Side-chain changes in a nanobody directed at an SCP2 domain-containing protein

A methionine, the middle one of three lying close together in a helical stretch, was the most distinctive residue of the site examined here. Methionine is nonpolar, unbranched and flexible, so it can adapt to neighbours of many shapes. This one belonged to the target, an SCP2 domain-containing protein from Bacteroidota.

The target sequence, possibly a single domain of that protein, was: METKPEIAREIVLSLQDRFRPEKLEEGFETIFHFDIEGKNGGQFTAVIEKGACRVSQGLEGEAKCTIKTSDAVYEEIELGKRSAEMAFMMGKIKVSDLNEMLKFTKLFKRLF

The binder was a nanobody, with the starting sequence: EVQLVESGGGLVQAGGSLRLSCVASGIDVEESSIAWYRQPPGNERDWVATIYKDEIEYADSVKGRFTVSRDNAKNTLYLQMNSLEPEDTATYYCWDFFHQIWGQGTLVTVSS

Predicted starting complex, target first:
Amino acid sequence: METKPEIAREIVLSLQDRFRPEKLEEGFETIFHFDIEGKNGGQFTAVIEKGACRVSQGLEGEAKCTIKTSDAVYEEIELGKRSAEMAFMMGKIKVSDLNEMLKFTKLFKRLF
Amino acid sequence: EVQLVESGGGLVQAGGSLRLSCVASGIDVEESSIAWYRQPPGNERDWVATIYKDEIEYADSVKGRFTVSRDNAKNTLYLQMNSLEPEDTATYYCWDFFHQIWGQGTLVTVSS
Repeated sequence: METKPEIAREIVLSLQDRFRPEKLEEGFETIFHFDIEGKNGGQFTAVIEKGACRVSQGLEGEAKCTIKTSDAVYEEIELGKRSAEMAFMMGKIKVSDLNEMLKFTKLFKRLF
Repeated sequence: EVQLVESGGGLVQAGGSLRLSCVASGIDVEESSIAWYRQPPGNERDWVATIYKDEIEYADSVKGRFTVSRDNAKNTLYLQMNSLEPEDTATYYCWDFFHQIWGQGTLVTVSS
């Protein structure tokens, strides 16, 4: 039985363990805010600096990119049940800096 | 490098039809996530329709009247607009998700 996260807050927190430092471009640093609505959501900050990734609860610091969506939409995207591209274009997930988001996602092992 | 060029706009009577083209270069429309947007005079751009792989989605306001199709040999997306209404008057743009590139737009005017 595989113990992968299924609810949004657990999926966001799991980013720290799914980080692939070998994919990190030299000098790349960023701060992300996740604002996930719903009973399975929450607010989180992911920081990539000095070759490491740290994820904490709360919105801390000045984010380069903010992601706002519902827990259900986030779960569907991360578990491979919904196209992230379609969700963004339809307005179901708000991303303040799409280029930063695209760079960020390449740095993590997918759940699906 | 990557370019999207819309064409086919013009003046049309209410109830009429018009087909817009979006010719792409530097990317393959078959492999891309490309959307149609429109900007009515004095208003923000609104999402109209998106095609990605086997998925096509439409805004509620155009569903049943507009159809997206793709011609991979010509590297072109089409937007067939039927039963046009004056509120469809706008500049129509195609947008590529992965490169965040807009076309220059093509003006559609629907007279009553």

Every effect on binding reported below came from a calculated assessment of a modelled structure, and none from an experiment. Residues were numbered sequentially along each chain, without an antibody numbering scheme. Each variant was made from, and compared with, the best design so far, called the reference. Initially this was the starting design, which could not be placed on the target with confidence.

Against the reference, A35P in CDR1 was predicted to make the nanobody a poorer binder. Proline restricts the backbone and removes an amide hydrogen, which may have strained the local fold. Neither design had a reliable binding geometry, however, so no contact could account for the loss.

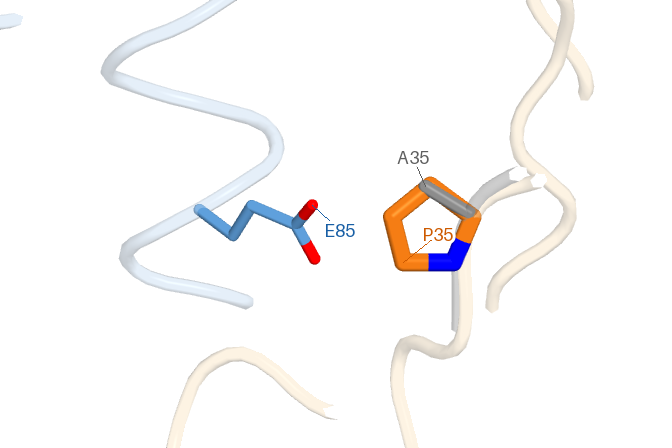
Binder mutation A35P near target E85, with the old binder laid onto the new pose, the old side chain in gray, the new one in orange and the target residue in blue. These views use one predicted model apiece and draw its polar contacts as dashes; the description keeps to bonds found in a majority of the models.

With W95R and F98W in CDR3, the computed hold of the binder on the target loosened. One mutation exchanged a large aromatic ring for a flexible positive side chain, and the other enlarged a ring. The complex remained uncertain, and their effects could not be separated.

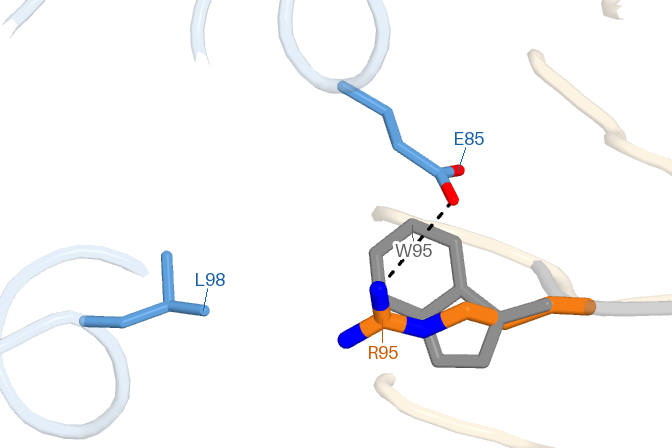
Binder mutation W95R near target E85 and L98, with the old binder laid onto the new pose.

In the model, F98L and H99N in CDR3 left the nanobody binding about as tightly as before. Two rings gave way to a branched aliphatic group and a small amide, still without a dependable placement on the target. The pair was not carried forward.

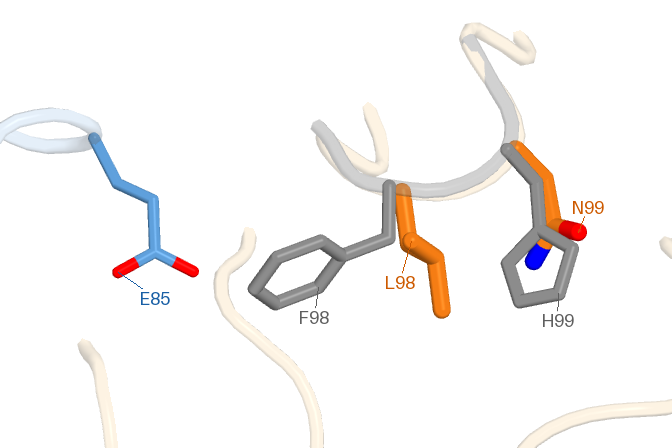
Binder mutations F98L and H99N, shown with target E85.

The variant carrying F97I and Q100M in CDR3 was expected to lose affinity. It replaced a flat ring with a branched side chain, and a hydrogen-bonding amide with a nonpolar thioether. No trustworthy contacts were available to show which change mattered.

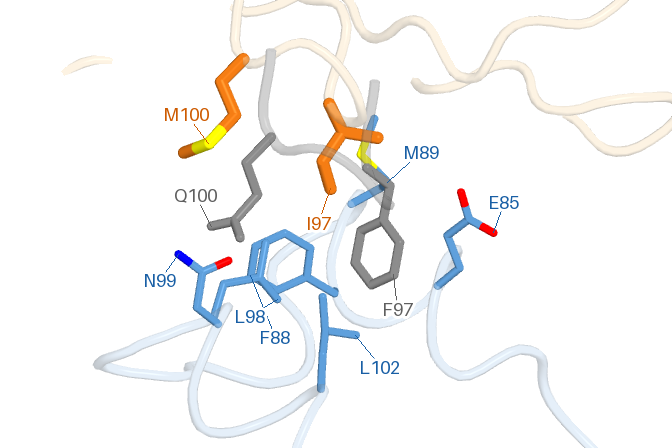
Binder mutations F97I and Q100M, shown with target E85, F88, M89, L98, N99 and L102.

With W95S included, the binder was predicted to underperform the reference. Its position on the target was again unresolved, but this mutation stood alone. The loss therefore suggested that the large indole ring in CDR3 supplied something, to the fold or to the interface, that a small hydroxyl could not.

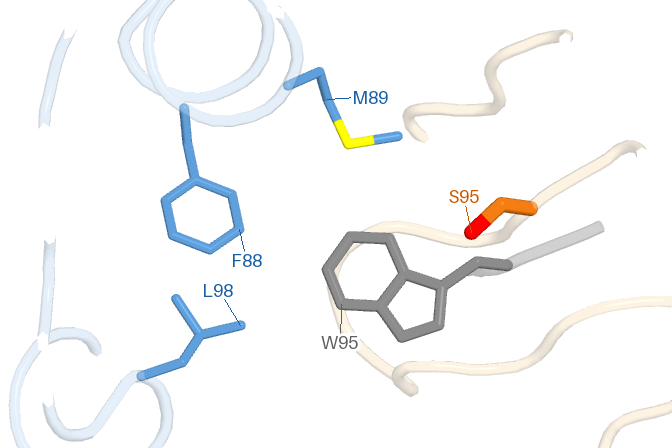
Binder mutation W95S, shown with target F88, M89 and L98.

Relative to the reference, V29A in CDR1 together with F98L in CDR3 gave a poorer predicted binder. Both mutations reduced nonpolar bulk, but without a credible complex before or after, the cause stayed unknown.

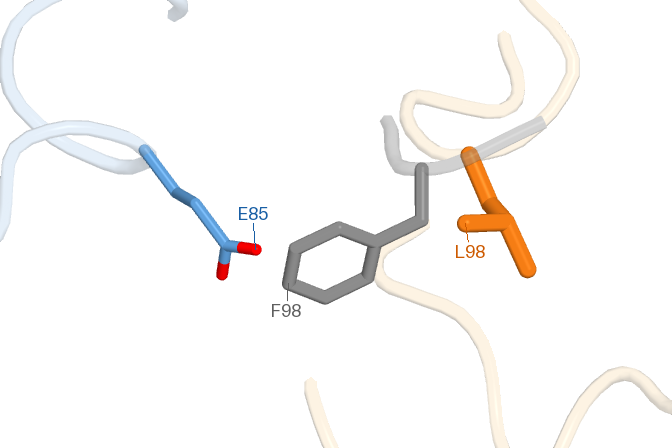
Binder mutation F98L, shown with target E85.

With S33D in CDR1 and E55S in CDR2, the modelled grip on the target weakened. The pair added a negative charge to one loop and removed one from another. The binding geometry was too uncertain to explain the result, and the starting design remained the reference.

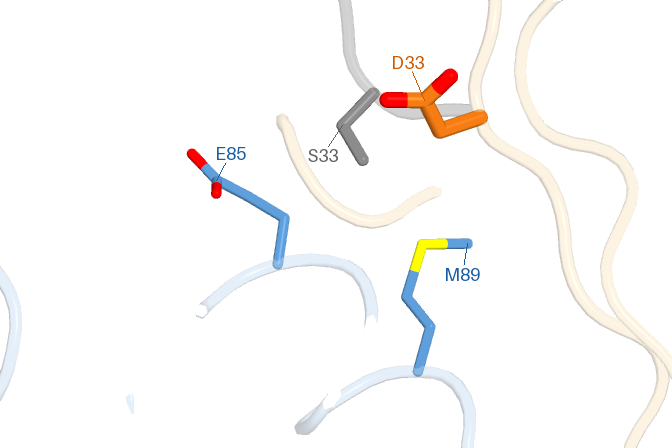
Binder mutation S33D, shown with target E85 and M89.

By calculation, T50S in CDR2 left the nanobody binding more tightly. The binder now adopted a credible pose, in which its S50 rested against target M86 and M89. Serine keeps the hydroxyl of threonine but lacks its methyl branch, and the smaller side chain plausibly gave the two methionines more room. This variant became the reference.

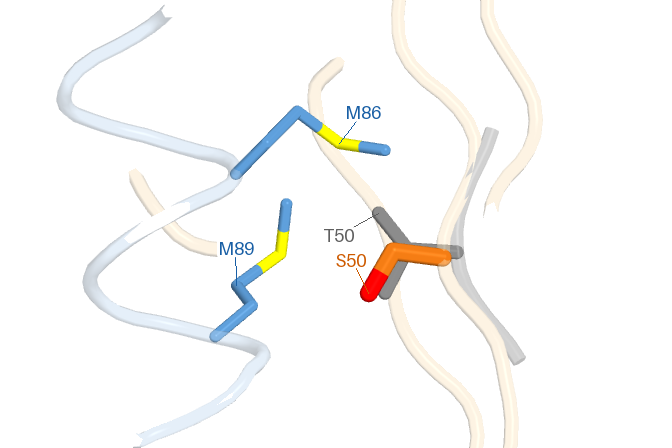
Binder mutation T50S, shown with target M86 and M89.

The E30S variant was expected to keep roughly the affinity of the reference. Neither glutamate nor serine at this CDR1 position made a lasting contact with the target, which was consistent with the neutral result. Binder Y52 settled against target M86 without evident benefit, and the mutation was not retained.

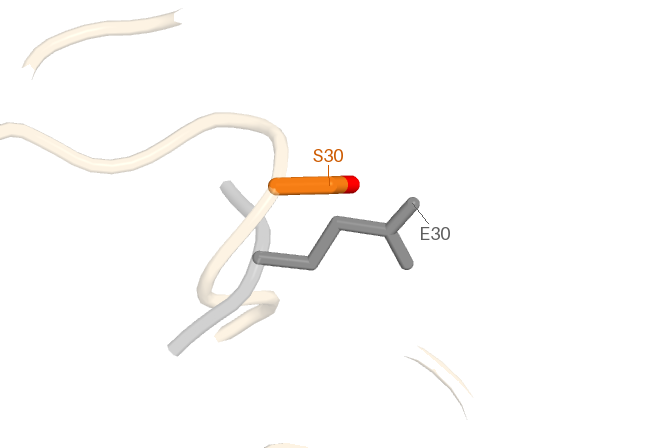
Binder mutation E30S, with no target residue close enough to be drawn.

With Y52D in CDR2 and F98L in CDR3 included, the binder was predicted to outbind the reference by a wide margin. Binder Y52 had only grazed target S83 and M86, whereas D52 formed a hydrogen bond to S83, a loop residue, despite lying near the like charge of target E85. Binder F98 had lain against that same glutamate, while its replacement, leucine, just brushed target L102. The new hydrogen bond may have helped, as may the removal of a nonpolar ring from beside a charged group, but neither mutation was tested alone. Both joined T50S in the new reference.

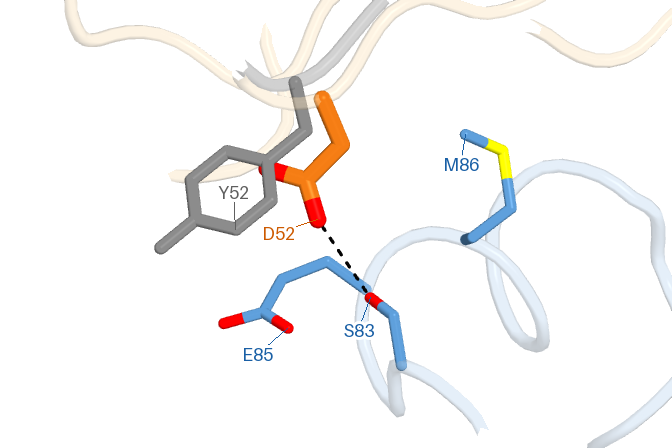
Binder mutation Y52D, shown with target S83, E85 and M86.

Against this reference, E57F in CDR2 and W95I in CDR3 were predicted to make a far poorer binder. Binder E57 had lain along target M86 and M90, and binder W95 against target F88 and M89. After the mutations, the nanobody could no longer be placed reliably. A rigid ring may have crowded the methionines, or isoleucine may have failed to cover the surface that tryptophan had occupied.

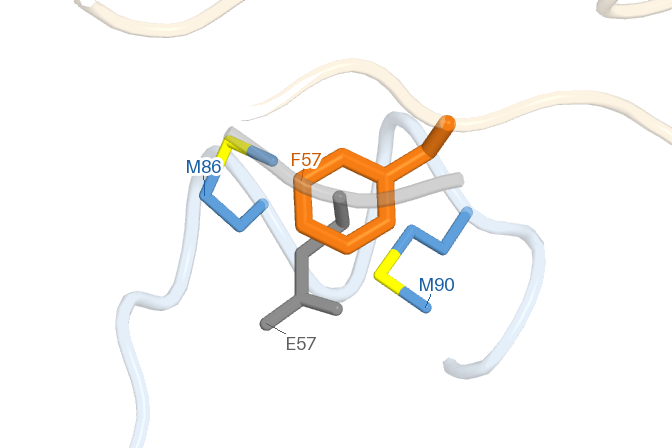
Binder mutation E57F, shown with target M86 and M90.

With S50V and D52Y in CDR2, the computed hold on the target slackened. Binder V50 touched target M90 as well as M86 and M89, while the restored tyrosine leaned on target E85 and M86 and made no hydrogen bond to S83. Binder W47, in the framework, also lost its contact with target M89. The added bulk apparently did not repay these losses, although the share of each mutation was unclear.

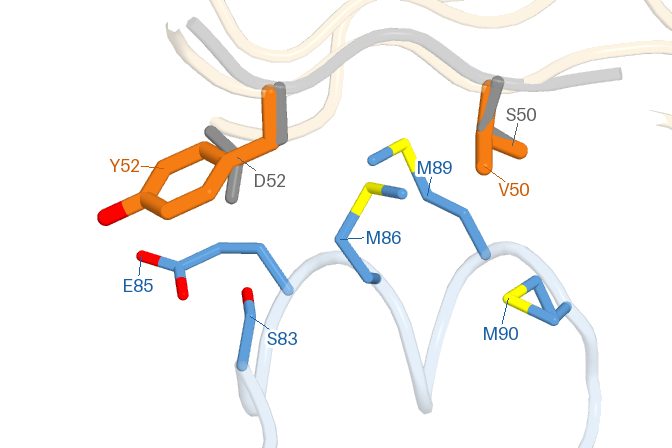
Binder mutations D52Y and S50V, shown with target S83, E85, M86, M89 and M90.

In the model, F97I in CDR3 left the nanobody binding far less tightly. The phenylalanine had nestled among target E85, F88, M89, L98 and L102. Isoleucine still met E85, F88 and L98 but no longer reached M89 or L102. Because this was a single mutation, it implied that nonpolar character was insufficient here, and that the reach and flat face of the ring were important.

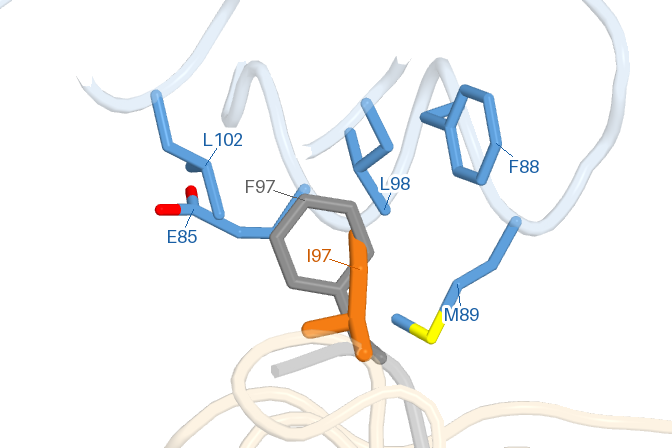
Binder mutation F97I, shown with target E85, F88, M89, L98 and L102.

The variant combining S50T and D52E was expected to lose affinity. Binder T50 kept the contacts with target M86 and M89. Binder E52 kept the hydrogen bond to target S83, stayed near the like charge of E85 and additionally touched M86, while binder S33 gained a hydrogen bond to target E85. These contacts did not explain the decline, although it agreed with the earlier preference for serine over threonine at binder position 50.

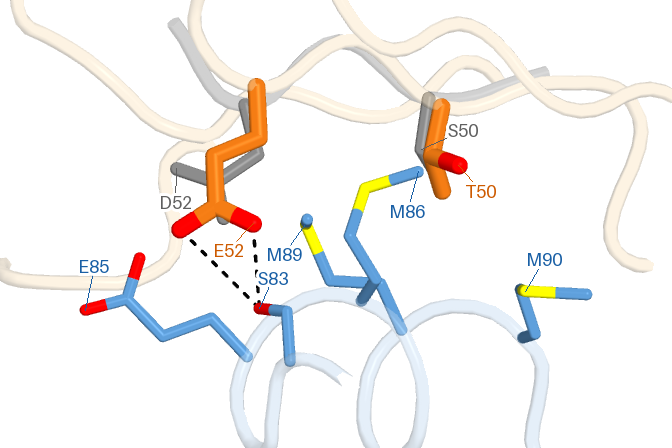
Binder mutations D52E and S50T, shown with target S83, E85, M86, M89 and M90.

When it carried S33L in CDR1 and S50D in CDR2, the binder was predicted to fall far short of the reference. Both serines had sat against target M89, with S33 also meeting target E85 and S50 meeting target M86. The variant had no dependable pose. Leucine may have been too large for the space, and aspartate would be costly to bury against methionines, so either could have been responsible.

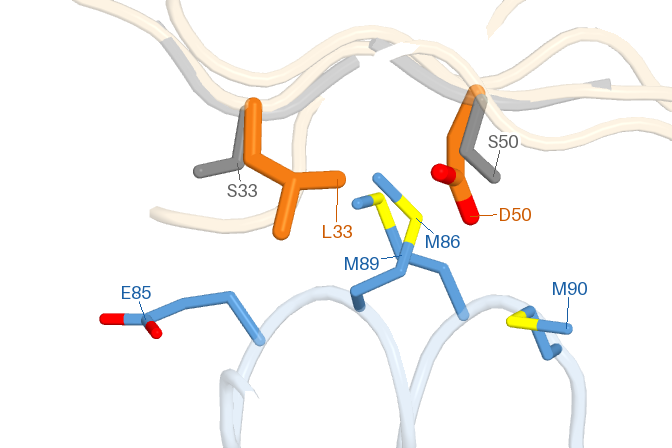
Binder mutations S33L and S50D near target E85, M86, M89 and M90, with the variant laid onto the earlier design's pose.

Compared with the reference, E57I in CDR2 yielded a poorer predicted binder. Isoleucine touched target M86 and M90 just as glutamate had, and binder D52 gained a contact with M86, so the contacts gave no clear reason. Possibly the unbranched stem of glutamate followed the methionines more easily while leaving its charge in solvent. A nonpolar patch did not automatically favor a more nonpolar partner.

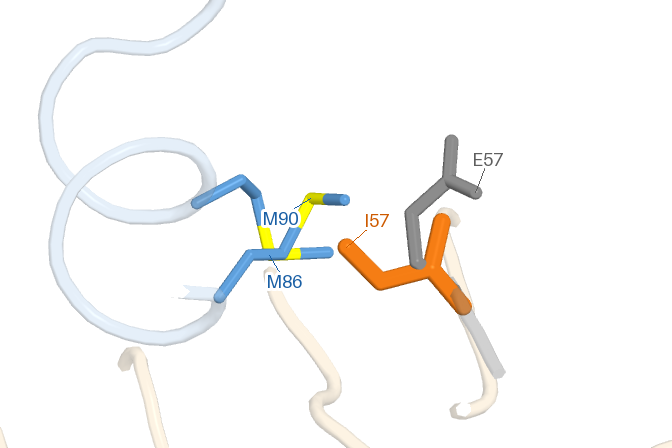
Binder mutation E57I, shown with target M86 and M90.

With E55I in CDR2 and W95F in CDR3, the modelled hold on the target loosened greatly. Binder E55 had pressed against target M86, which I55 scarcely reached. Binder W95 had covered target F88 and M89, whereas the smaller F95 only skimmed M89. Elsewhere, binder S33 lost its packing against target E85, binder S50 parted from target M89, and binder D52 lost its hydrogen bond to target S83 while gaining contact with M86. Such scattered changes suggested that the pair had shifted the seating of the whole binder.

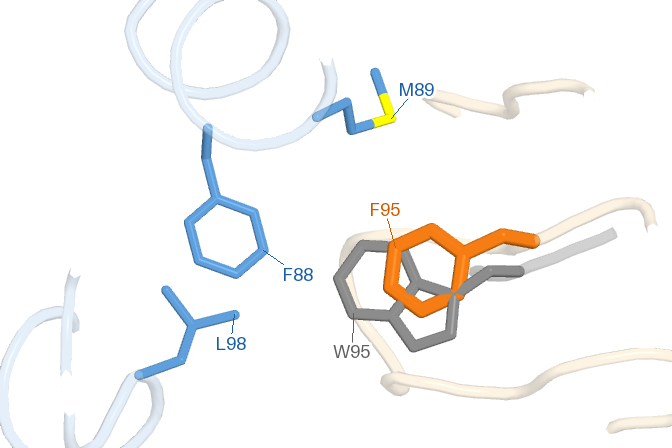
Binder mutation W95F, shown with target F88, M89 and L98.

By calculation, I34M in CDR1 left the nanobody binding about as tightly as the reference. Isoleucine and methionine each made only glancing contact with target M89, so exchanging one nonpolar side chain for another probably altered little at the interface. The mutation was not kept.

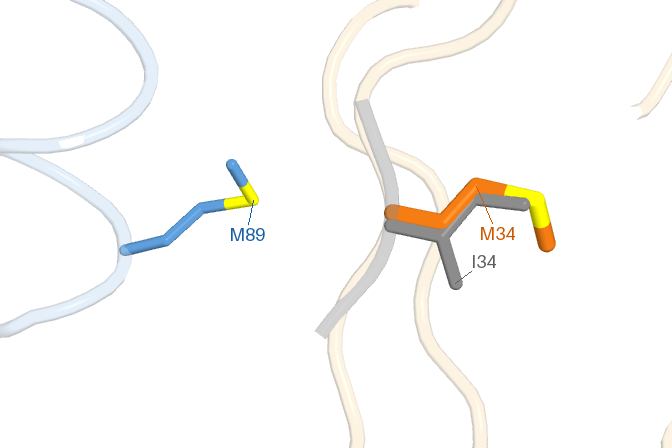
Binder mutation I34M, shown with target M89.

The variant with I34V in CDR1 and F97P in CDR3 was expected to suffer a large loss of affinity, and it could not be positioned with confidence. Binder I34 had been marginal to the interface, whereas F97 had spanned the target surface from E85 to L102. Proline both removed that ring and constrained the loop. It was the likelier cause in view of F97I, although a contribution from valine could not be excluded.

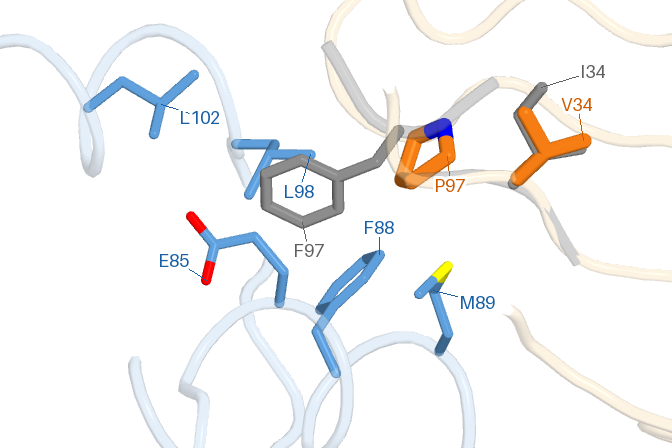
Binder mutations F97P and I34V near target E85, F88, M89, L98 and L102, with the variant laid onto the earlier design's pose.

The best design overall therefore carried T50S, Y52D and F98L. It was predicted to bind far better than the starting nanobody, and its interface was modelled with moderate confidence.

Its sequence was: EVQLVESGGGLVQAGGSLRLSCVASGIDVEESSIAWYRQPPGNERDWVASIDKDEIEYADSVKGRFTVSRDNAKNTLYLQMNSLEPEDTATYYCWDFLHQIWGQGTLVTVSS

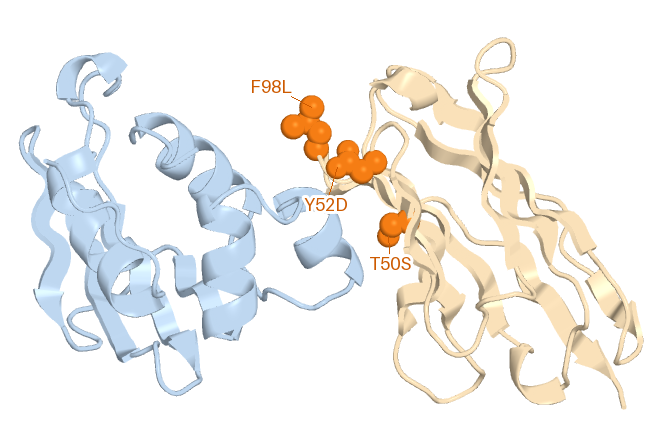
The whole final complex, with the target in pale blue, the binder in pale orange and the side chains changed by T50S, Y52D and F98L as orange spheres.

Taken together, the predictions favored a binder that enclosed target M89 with a mixture of small and aromatic side chains. Binder S33, A35 and S50 supplied the small ones, W47, W95 and F97 supplied the rings, and framework Y37 formed a hydrogen bond to the backbone of that methionine. Single mutations gave the clearest support for serine at binder position 50 and phenylalanine at 97. Every variant that replaced binder W95 also fared worse, pointing to a preference for a large ring beside target F88 and M89.

Around this centre, the favored design was polar. Binder E55 and E57 lay along target M86, with E57 extending to M90, and binder Q100 rested on target L98 while hydrogen-bonding to target N99. A short hydrogen-bond acceptor at binder position 52, facing target S83, was favored in combination with leucine at binder position 98. The predictions argued against branching at binder position 50, isoleucine at 57 and loss of the ring at 97, and, on the evidence of paired mutations, against added bulk or charge at the two serines beside target M89. Extra contacts alone did not reliably improve predicted binding, which appeared to depend more on side chains of the appropriate size and shape.